Nanobody design against a bacterial cyclase

Target, a bacterial cyclase or one domain of it: MATAIIEHWLEDYDRWLKVYTEHGPARVAAGMAGATVNQDVNDPNHAYVIKKDADLAAFKAFMDNPELKELMQAAGVKDIRVHIIGEGSVHDG

Starting nanobody, numbered sequentially along the chain: QVQLVESGGGSVQAGGSLRLSCAASGNTVSILATGWFRQAPGKEREGVAALNTIDGETYYADSVKGRFTVSLDNAKNTVYLQMNSLKPEDTALYYCAADDKYSFKSRLDPDDYDYWGQGTQVTVSA

Structure prediction before any mutation:
């Protein structure tokens, strides 16, 4: 299990979000539900999709879907960048 | 960070074949593009073949179309370049490259890649 952070550079956030929302059932079916969507505070068209507790094999299979490229193009995605990091821990201080 | 190690280079006569391998290690899940580049003495590094990991789409330089095939083995995190019908002008140092950004444009531009191997020499004699 890991945390996946997917940066998106978008033509238009509101257009992308509609497509992202419509794609929700596919994320549920793939075990990729429950991600948060966060916009950069200075650039509304730079978004971070953050999925905690991701199964890495399921994530890779989801990202390797050939239809995902077409969906991203239709949604106005310019580029993405993927970060895979370990699960977080909480520390007082 | 992603680390790339090439192997499979060597010397071959014109018309022969070689298969290059590029083993990736580290944060390989973040790799969205991978490819092969080459640099002959006195020339600039040029794109040879590339592959998007999302849909398996491939790109080839015109000079190698029909002769070279790029492929990916996801289970081994290894990219291959099958080079057939080799010519003396294919002589070069061949590099594997990878990138963690996805783009809808051609992936044959070396400036688009952040991670590079050290290279493997291919020499084709007449």
């Amino acid at each position: 299990m890991a945390t996946a952070i997917i940066e998106h550079w978008l033509e238009d956030y509101d257009r992308w979000l509609k497509v992202y929302t419509e794609h929700g059932p596919a994320r549920v079916a793939a075990g990729m539900a429950g991600a948060t969507v966060n916009q950069d505070v200075n650039d509304p068209n730079h978004a971070y999709v953050i999925k905690k507790d991701a199964d890495l094999a399921a994530f890779k299979a989801f990202m390797d879907n050939p239809e995902l490229k077409e969906l991203m193009q239709a949604a106005g995605v310019k580029d993405i960048r993927v970060h895979i990091i370990g699960e977080g821990s909480v520390h007082d201080g | 960070q992603v680390q790339l190690v090439e192997s499979g280079g060597g010397s071959v006569q014109a018309g022969g074949s070689l298969r290059l391998s590029c083993a990736a290690s580290g944060n390989t899940v973040s790799i969205l593009a991978t490819g092969w580049f080459r640099q002959a003495p006195g020339k600039e590094r040029e794109g040879v073949a590339a592959l998007n990991t999302i849909d398996g789409e491939t790109y080839y330089a015109d000079s190698v179309k029909g002769r070279f095939t790029v492929s990916l083995d996801n289970a081994k995190n290894t990219v291959y370049l099958q080079m057939n019908s080799l010519k003396p002008e294919d002589t070069a140092l061949y590099y594997c490259a990878a990138d963690d950004k996805y783009s809808f444009k051609s992936r044959l531009d070396p400036d688009d890649y952040d991670y590079w191997g050290q290279g493997t020499q291919v020499t084709v004699s007449a």

All structures and outcomes here are computed: each verdict comes from a predicted complex, and none from an experiment.

Trial 1. With tryptophan in place of Asp100, in CDR3, the nanobody is expected to be a weaker binder than the parent sequence. The aspartate lies against the target's Arg81 and forms a salt bridge with it. The variant has no reliable placement, so its contacts are unknown, but the bulky indole may fit poorly beside this target strand.

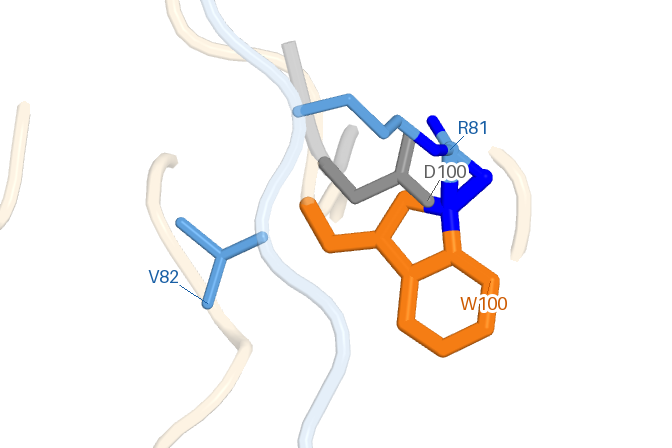
Tryptophan in place of Asp100 near Arg81 and Val82, with the old side chain in gray, the new one in orange and target residues in blue. These views use one predicted model apiece and draw its polar contacts as dashes; a bond that most other predictions lack is treated as absent in the text.

Trial 2. Asparagine in place of Phe104, also in CDR3, gives what is expected to be a weaker binder. The phenyl ring rests on the target's Lys69, Met72, Gln73 and Val77. No dependable pose emerges for the variant, and a small polar amide is probably a poor cover for that largely nonpolar surface.

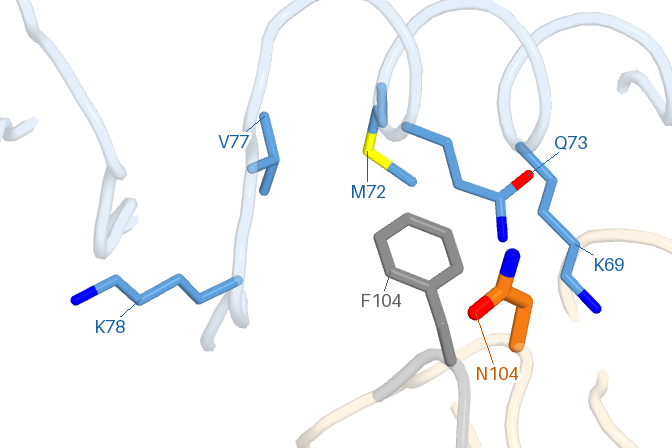
Asparagine in place of Phe104, overlaid on the parent's pose, near target Lys69, Met72, Gln73 and Val77.

Trial 3. Lysine in place of Phe104 is expected to make a weaker binder. The model again cannot place the nanobody with confidence. Lysine has a long hydrocarbon stem but no flat face, and it would bring positive charge near the target's Lys69.

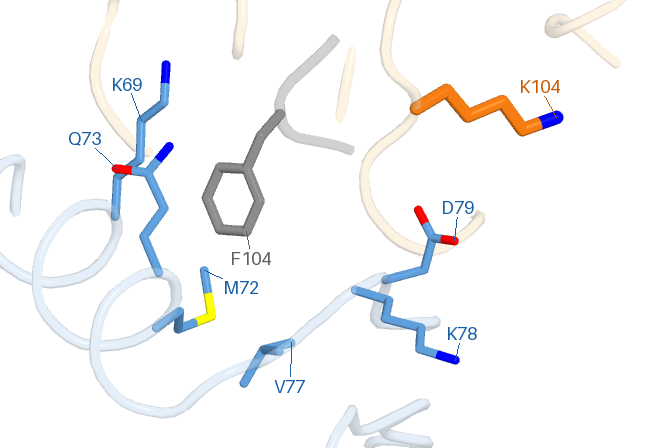
Lysine in place of Phe104, overlaid on the parent's pose, near target Lys69, Met72, Gln73 and Lys78.

Trial 4. The variant with asparagine in place of Lys101, in CDR3, is expected to be a weaker binder. The lysine lies along the target's Arg81 despite their like charges. Removing that repulsion might seem helpful, but the variant's pose is uncertain, and the long side chain may contribute more than its charge costs.

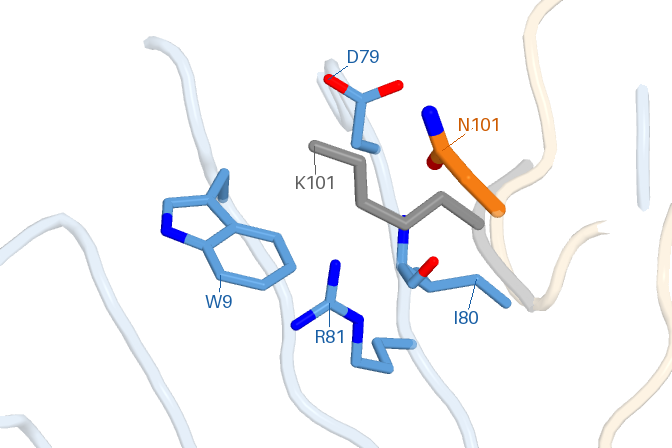
Asparagine in place of Lys101, overlaid on the parent's pose, near target Trp9, Asp79 and Arg81.

Trial 5. With asparagine in place of Asp100, the nanobody is expected to be a stronger binder. The salt bridge to the target's Arg81 goes, but contact with that residue remains. Asn100 makes two hydrogen bonds to the backbone of target Val82, one from its main chain and one from its side chain, and framework Asn74 gains another to target Lys60. An amide can donate hydrogen bonds where a carboxylate cannot, which may suit this strand edge. The mutation joins the parent sequence.

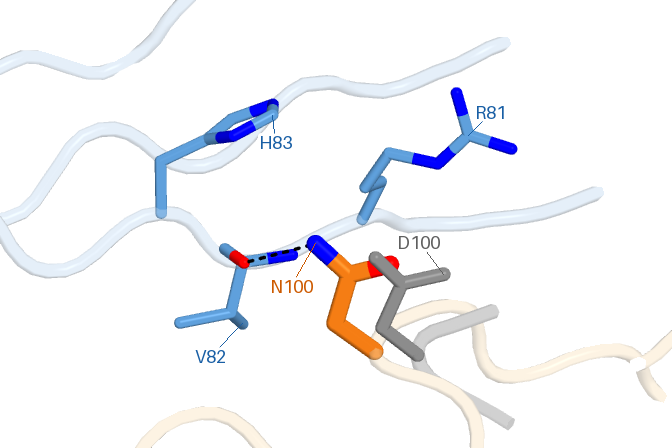
Asparagine in place of Asp100 near target Arg81, Val82 and His83.

Trial 6. Phenylalanine in place of Tyr102, in CDR3, yields what is expected to be a stronger binder. Both rings sit against the target's Met72 and Ile80, and both residues make a main-chain hydrogen bond with Ile80. The unchanged contacts do not explain the gain, though a nonpolar site may prefer a ring without a hydroxyl. Phe102 is carried forward.

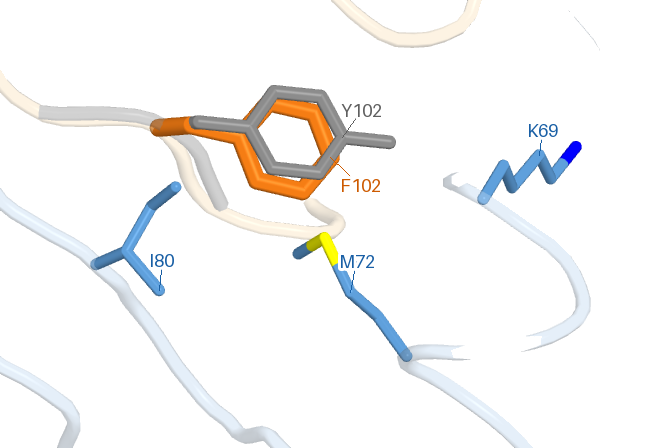
Phenylalanine in place of Tyr102 near target Lys69, Met72 and Ile80.

Trial 7. Phenylalanine in place of Leu32, in CDR1, is expected to produce a much weaker binder. The leucine nestles against the target's Ile80 and Val82, whereas the variant finds no convincing position. Both side chains are hydrophobic, so the larger, rigid ring probably lacks room.

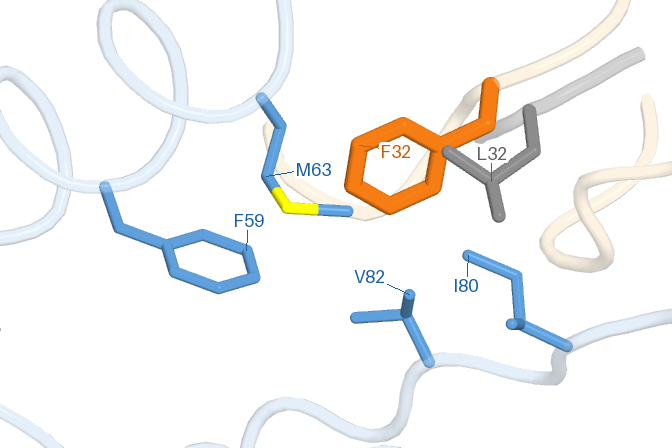
Phenylalanine in place of Leu32 near target Phe59, Met63, Ile80 and Val82.

Trial 8. The nanobody with glycine in place of Asp109, in CDR3, is expected to be a stronger binder. Neither residue touches the target consistently, so contacts offer no explanation. Glycine's backbone freedom or the loss of a charge may help the loop indirectly. The parent sequence now carries Asn100, Phe102 and Gly109.

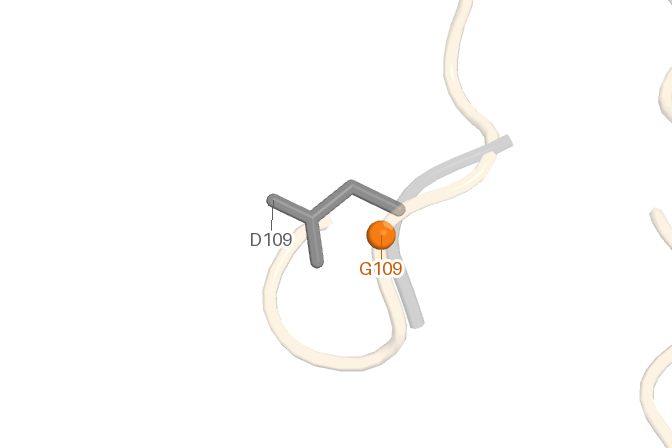
Glycine in place of Asp109, with no target residue close enough to be drawn.

Trial 9. A weaker binder is expected from valine in place of Lys101. In the current parent, the lysine reaches the target's Trp9, Asp79 and Arg81, while valine reaches only Arg81. The binder's Ile54 also leaves target Ile80, although Asp55 gains a salt bridge to target Lys69 and Phe104 comes to touch that lysine. Together with the asparagine result, this suggests that position 101 needs length, and perhaps positive charge near Asp79.

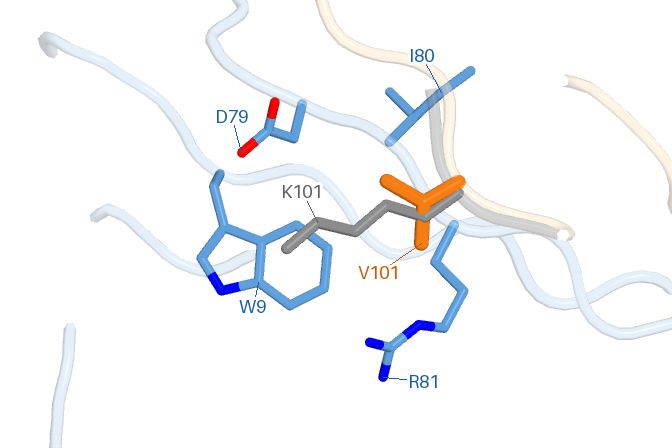
Valine in place of Lys101 near target Trp9, Asp79 and Arg81.

Trial 10. With glycine in place of Phe104, the design is expected to be a much weaker binder. The ring now covers the target's Met72 and Gln73, whereas glycine only grazes Lys78 and Asp79. The binder's Phe102 loses Met72, Glu57 loses its salt bridge to Lys69, and Ile54 trades Leu68 for contact and a backbone hydrogen bond with Lys69. The ring appears to help hold its neighbors in position.

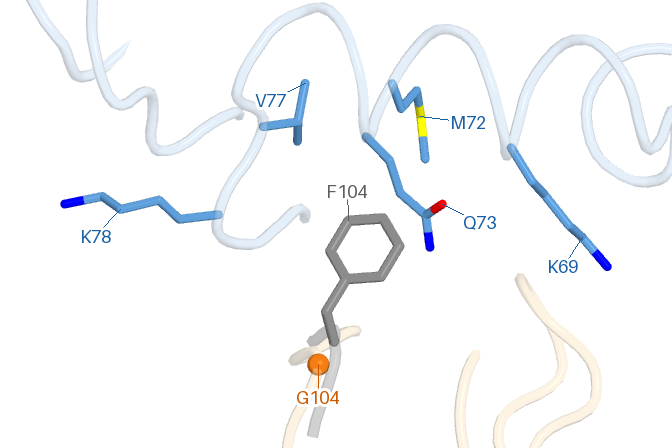
Glycine in place of Phe104 near target Met72, Gln73 and Lys78.

Trial 11. Methionine in place of Phe104 is expected to give a much weaker binder. It keeps contact with the target's Met72 and Gln73, adds Lys69 and makes a main-chain hydrogen bond with Lys78. The binder's Asp55 and Phe102 also gain interactions with Lys69, but Ile54 loses Met72 and Ile80. The new contacts apparently cannot make up for a missing ring and looser hydrophobic packing nearby.

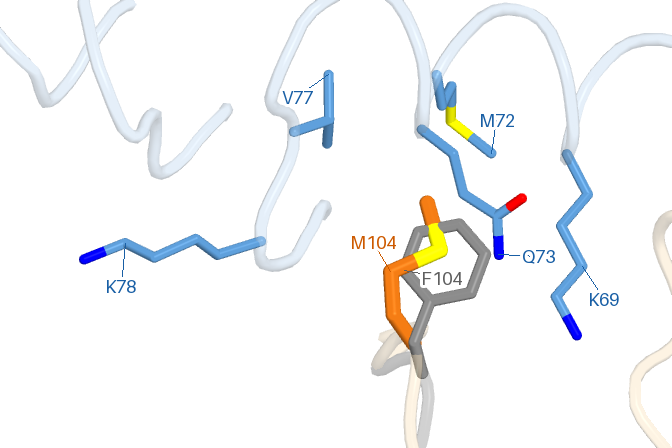
Methionine in place of Phe104 near target Lys69, Met72, Gln73 and Lys78.

Trial 12. Asparagine in place of Asp55, in CDR2, leaves what is expected to be a much weaker binder. The aspartate touches the target's Lys69, and the variant cannot be positioned reliably. Since the two side chains are nearly the same shape, the negative charge probably matters, even without a steady salt bridge in the parent.

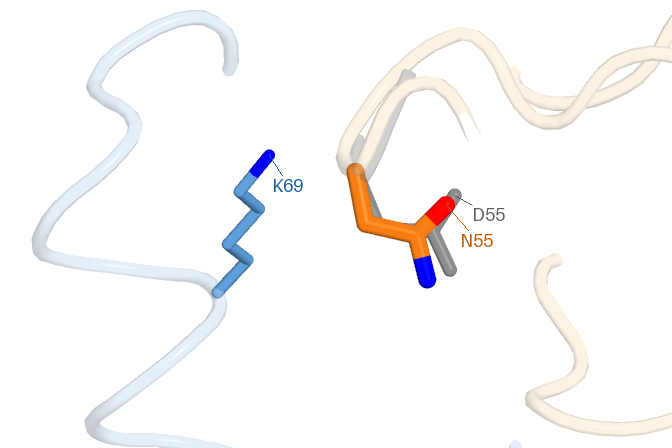
Asparagine in place of Asp55 near target Lys69.

Trial 13. The variant with proline in place of Asp55 is expected to be a much weaker binder. Proline meets the target's Pro66 instead of Lys69. The binder's Phe104 picks up Lys69, while Ile54 loses Ile80. As with asparagine, the lost charge is a plausible cause, and proline may also constrain the loop.

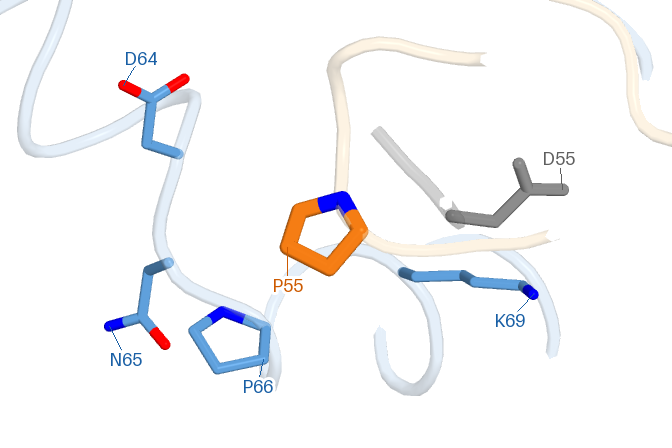
Proline in place of Asp55 near target Asp64, Pro66 and Lys69.

Trial 14. A much weaker binder is expected with leucine in place of Phe104. Leucine keeps the target's Gln73 but exchanges Met72 for Lys69, and the binder's Asp55 gains a salt bridge to Lys69. Losing Met72 cannot be the whole explanation, because methionine retains that contact and also fares badly. The shape of the ring seems to matter.

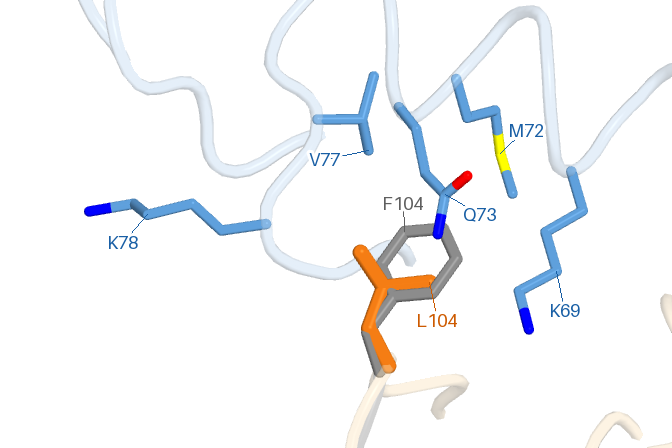
Leucine in place of Phe104 near target Lys69, Met72 and Gln73.

Trial 15. With phenylalanine in place of Ile54, in CDR2, the nanobody is expected to be a weaker binder. The ring keeps isoleucine's contacts with the target's Leu68, Met72 and Ile80, and adds Met63, Lys69 and a backbone hydrogen bond with Lys69. However, the binder's Phe102 and Phe104 both lose Met72, and Glu57 loses its salt bridge to Lys69. The larger residue seems to gain at its neighbors' expense.

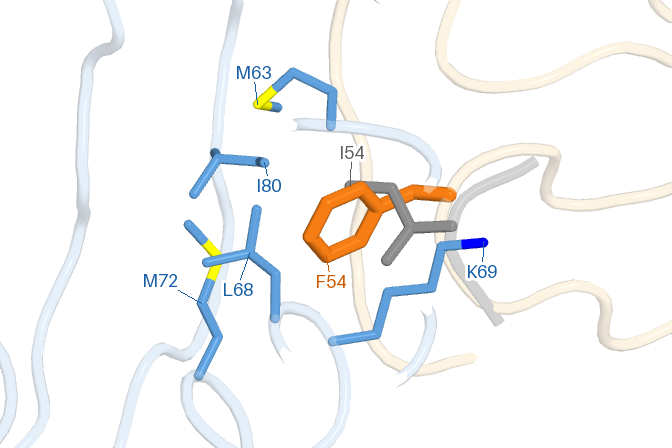
Phenylalanine in place of Ile54 near target Met63, Leu68, Lys69, Met72 and Ile80.

Trial 16. Isoleucine in place of Phe104 is expected to make a much weaker binder. No trustworthy pose shows what becomes of the contacts with the target's Met72 and Gln73. Along with methionine and leucine, this suggests that hydrophobicity alone cannot replace a broad aromatic face here.

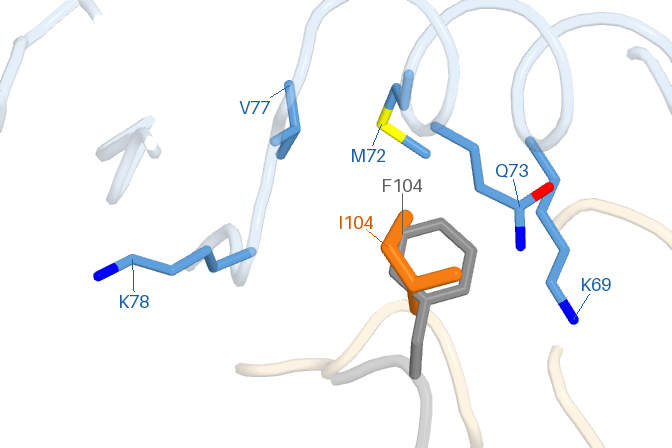
Isoleucine in place of Phe104 near target Lys69, Met72, Gln73 and Val77.

Trial 17. Glutamate in place of Val29, in CDR1, gives what is expected to be a much weaker binder. Valine sits against the target's Phe59 and Ile84, while glutamate only brushes these two, Leu56 and Lys60. The binder's Ile54 loses Leu68 and Ile80, though Asp55 gains a salt bridge to Lys69. A carboxylate is probably costly to bury in this hydrophobic patch.

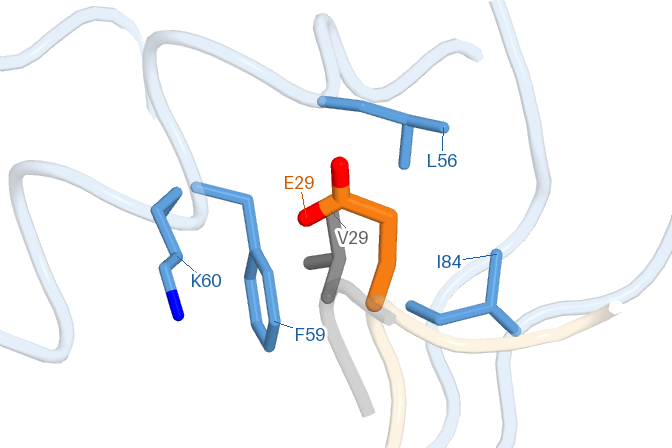
Glutamate in place of Val29 near target Leu56, Phe59, Lys60 and Ile84.

Trial 18. With tyrosine in place of Asn27, in CDR1, the design is expected to be a much weaker binder. Asparagine hydrogen-bonds to the backbone of the target's Ile84, whereas tyrosine simply leans on that residue. The binder's Lys101 loses Trp9, Ile54 moves from Leu68 to Lys69, and Val29 gains Lys60. The lost hydrogen bond may help set the nanobody's position along the strand.

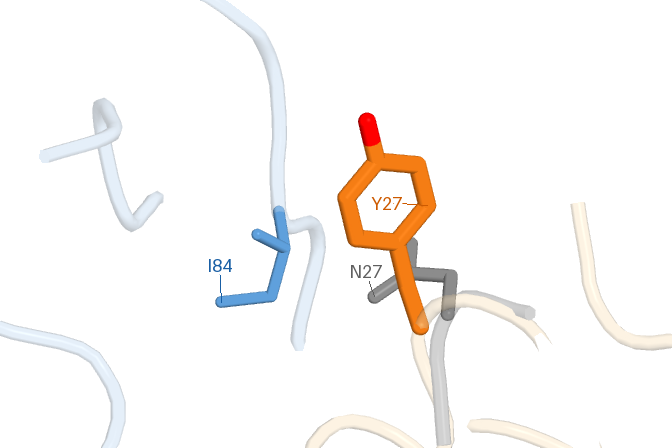
Tyrosine in place of Asn27 near target Ile84.

The best design carries Asn100, Phe102 and Gly109. It is expected to be a much stronger binder than the starting nanobody, and its predicted interface is moderately confident.

Final sequence: QVQLVESGGGSVQAGGSLRLSCAASGNTVSILATGWFRQAPGKEREGVAALNTIDGETYYADSVKGRFTVSLDNAKNTVYLQMNSLKPEDTALYYCAADNKFSFKSRLGPDDYDYWGQGTQVTVSA

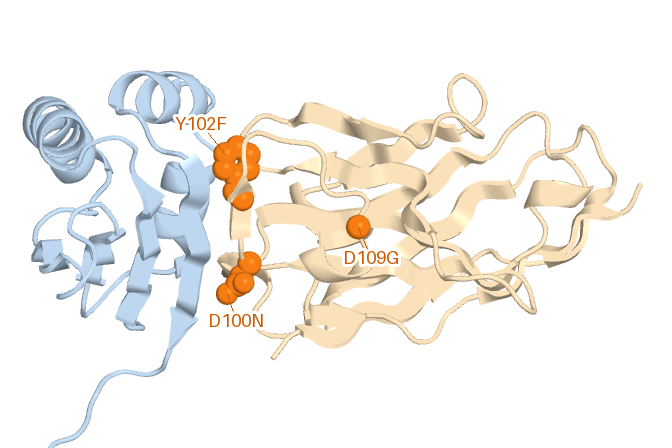
The whole final complex, with the target in pale blue, the binder in pale orange and side chains that differ from the start as orange spheres.

The predictions favor a binder that hydrogen-bonds along the target strand from Asp79 to Ile84 and covers the nonpolar surface between that strand and the adjoining helices. On the strand, the binder's Asn27 bonds to the backbone of Ile84, Asn100 to that of Val82, and the main chain of Phe102 to that of Ile80. At position 100, a neutral amide is preferred even over a salt bridge to Arg81. Position 101 favors the long lysine, which reaches Trp9 and Asp79.

The hydrophobic contacts favor compact aliphatic side chains at binder positions 29, 32 and 54, facing the target's Phe59, Leu68, Met72, Ile80, Val82 and Ile84, and phenylalanines at 102 and 104 around Met72. Near target Lys69, the models favor keeping Asp55, with Glu57 supplying a salt bridge. Glycine is preferred to aspartate at 109, for reasons the contacts do not show.

The predictions argue against aromatic bulk at binder positions 27, 32, 54 and 100, a carboxylate at 29, a shorter side chain at 101, loss of the charge at 55 and a nonaromatic residue at 104. They also caution against judging a mutation by its own new contacts, which can come at the cost of its neighbors' packing.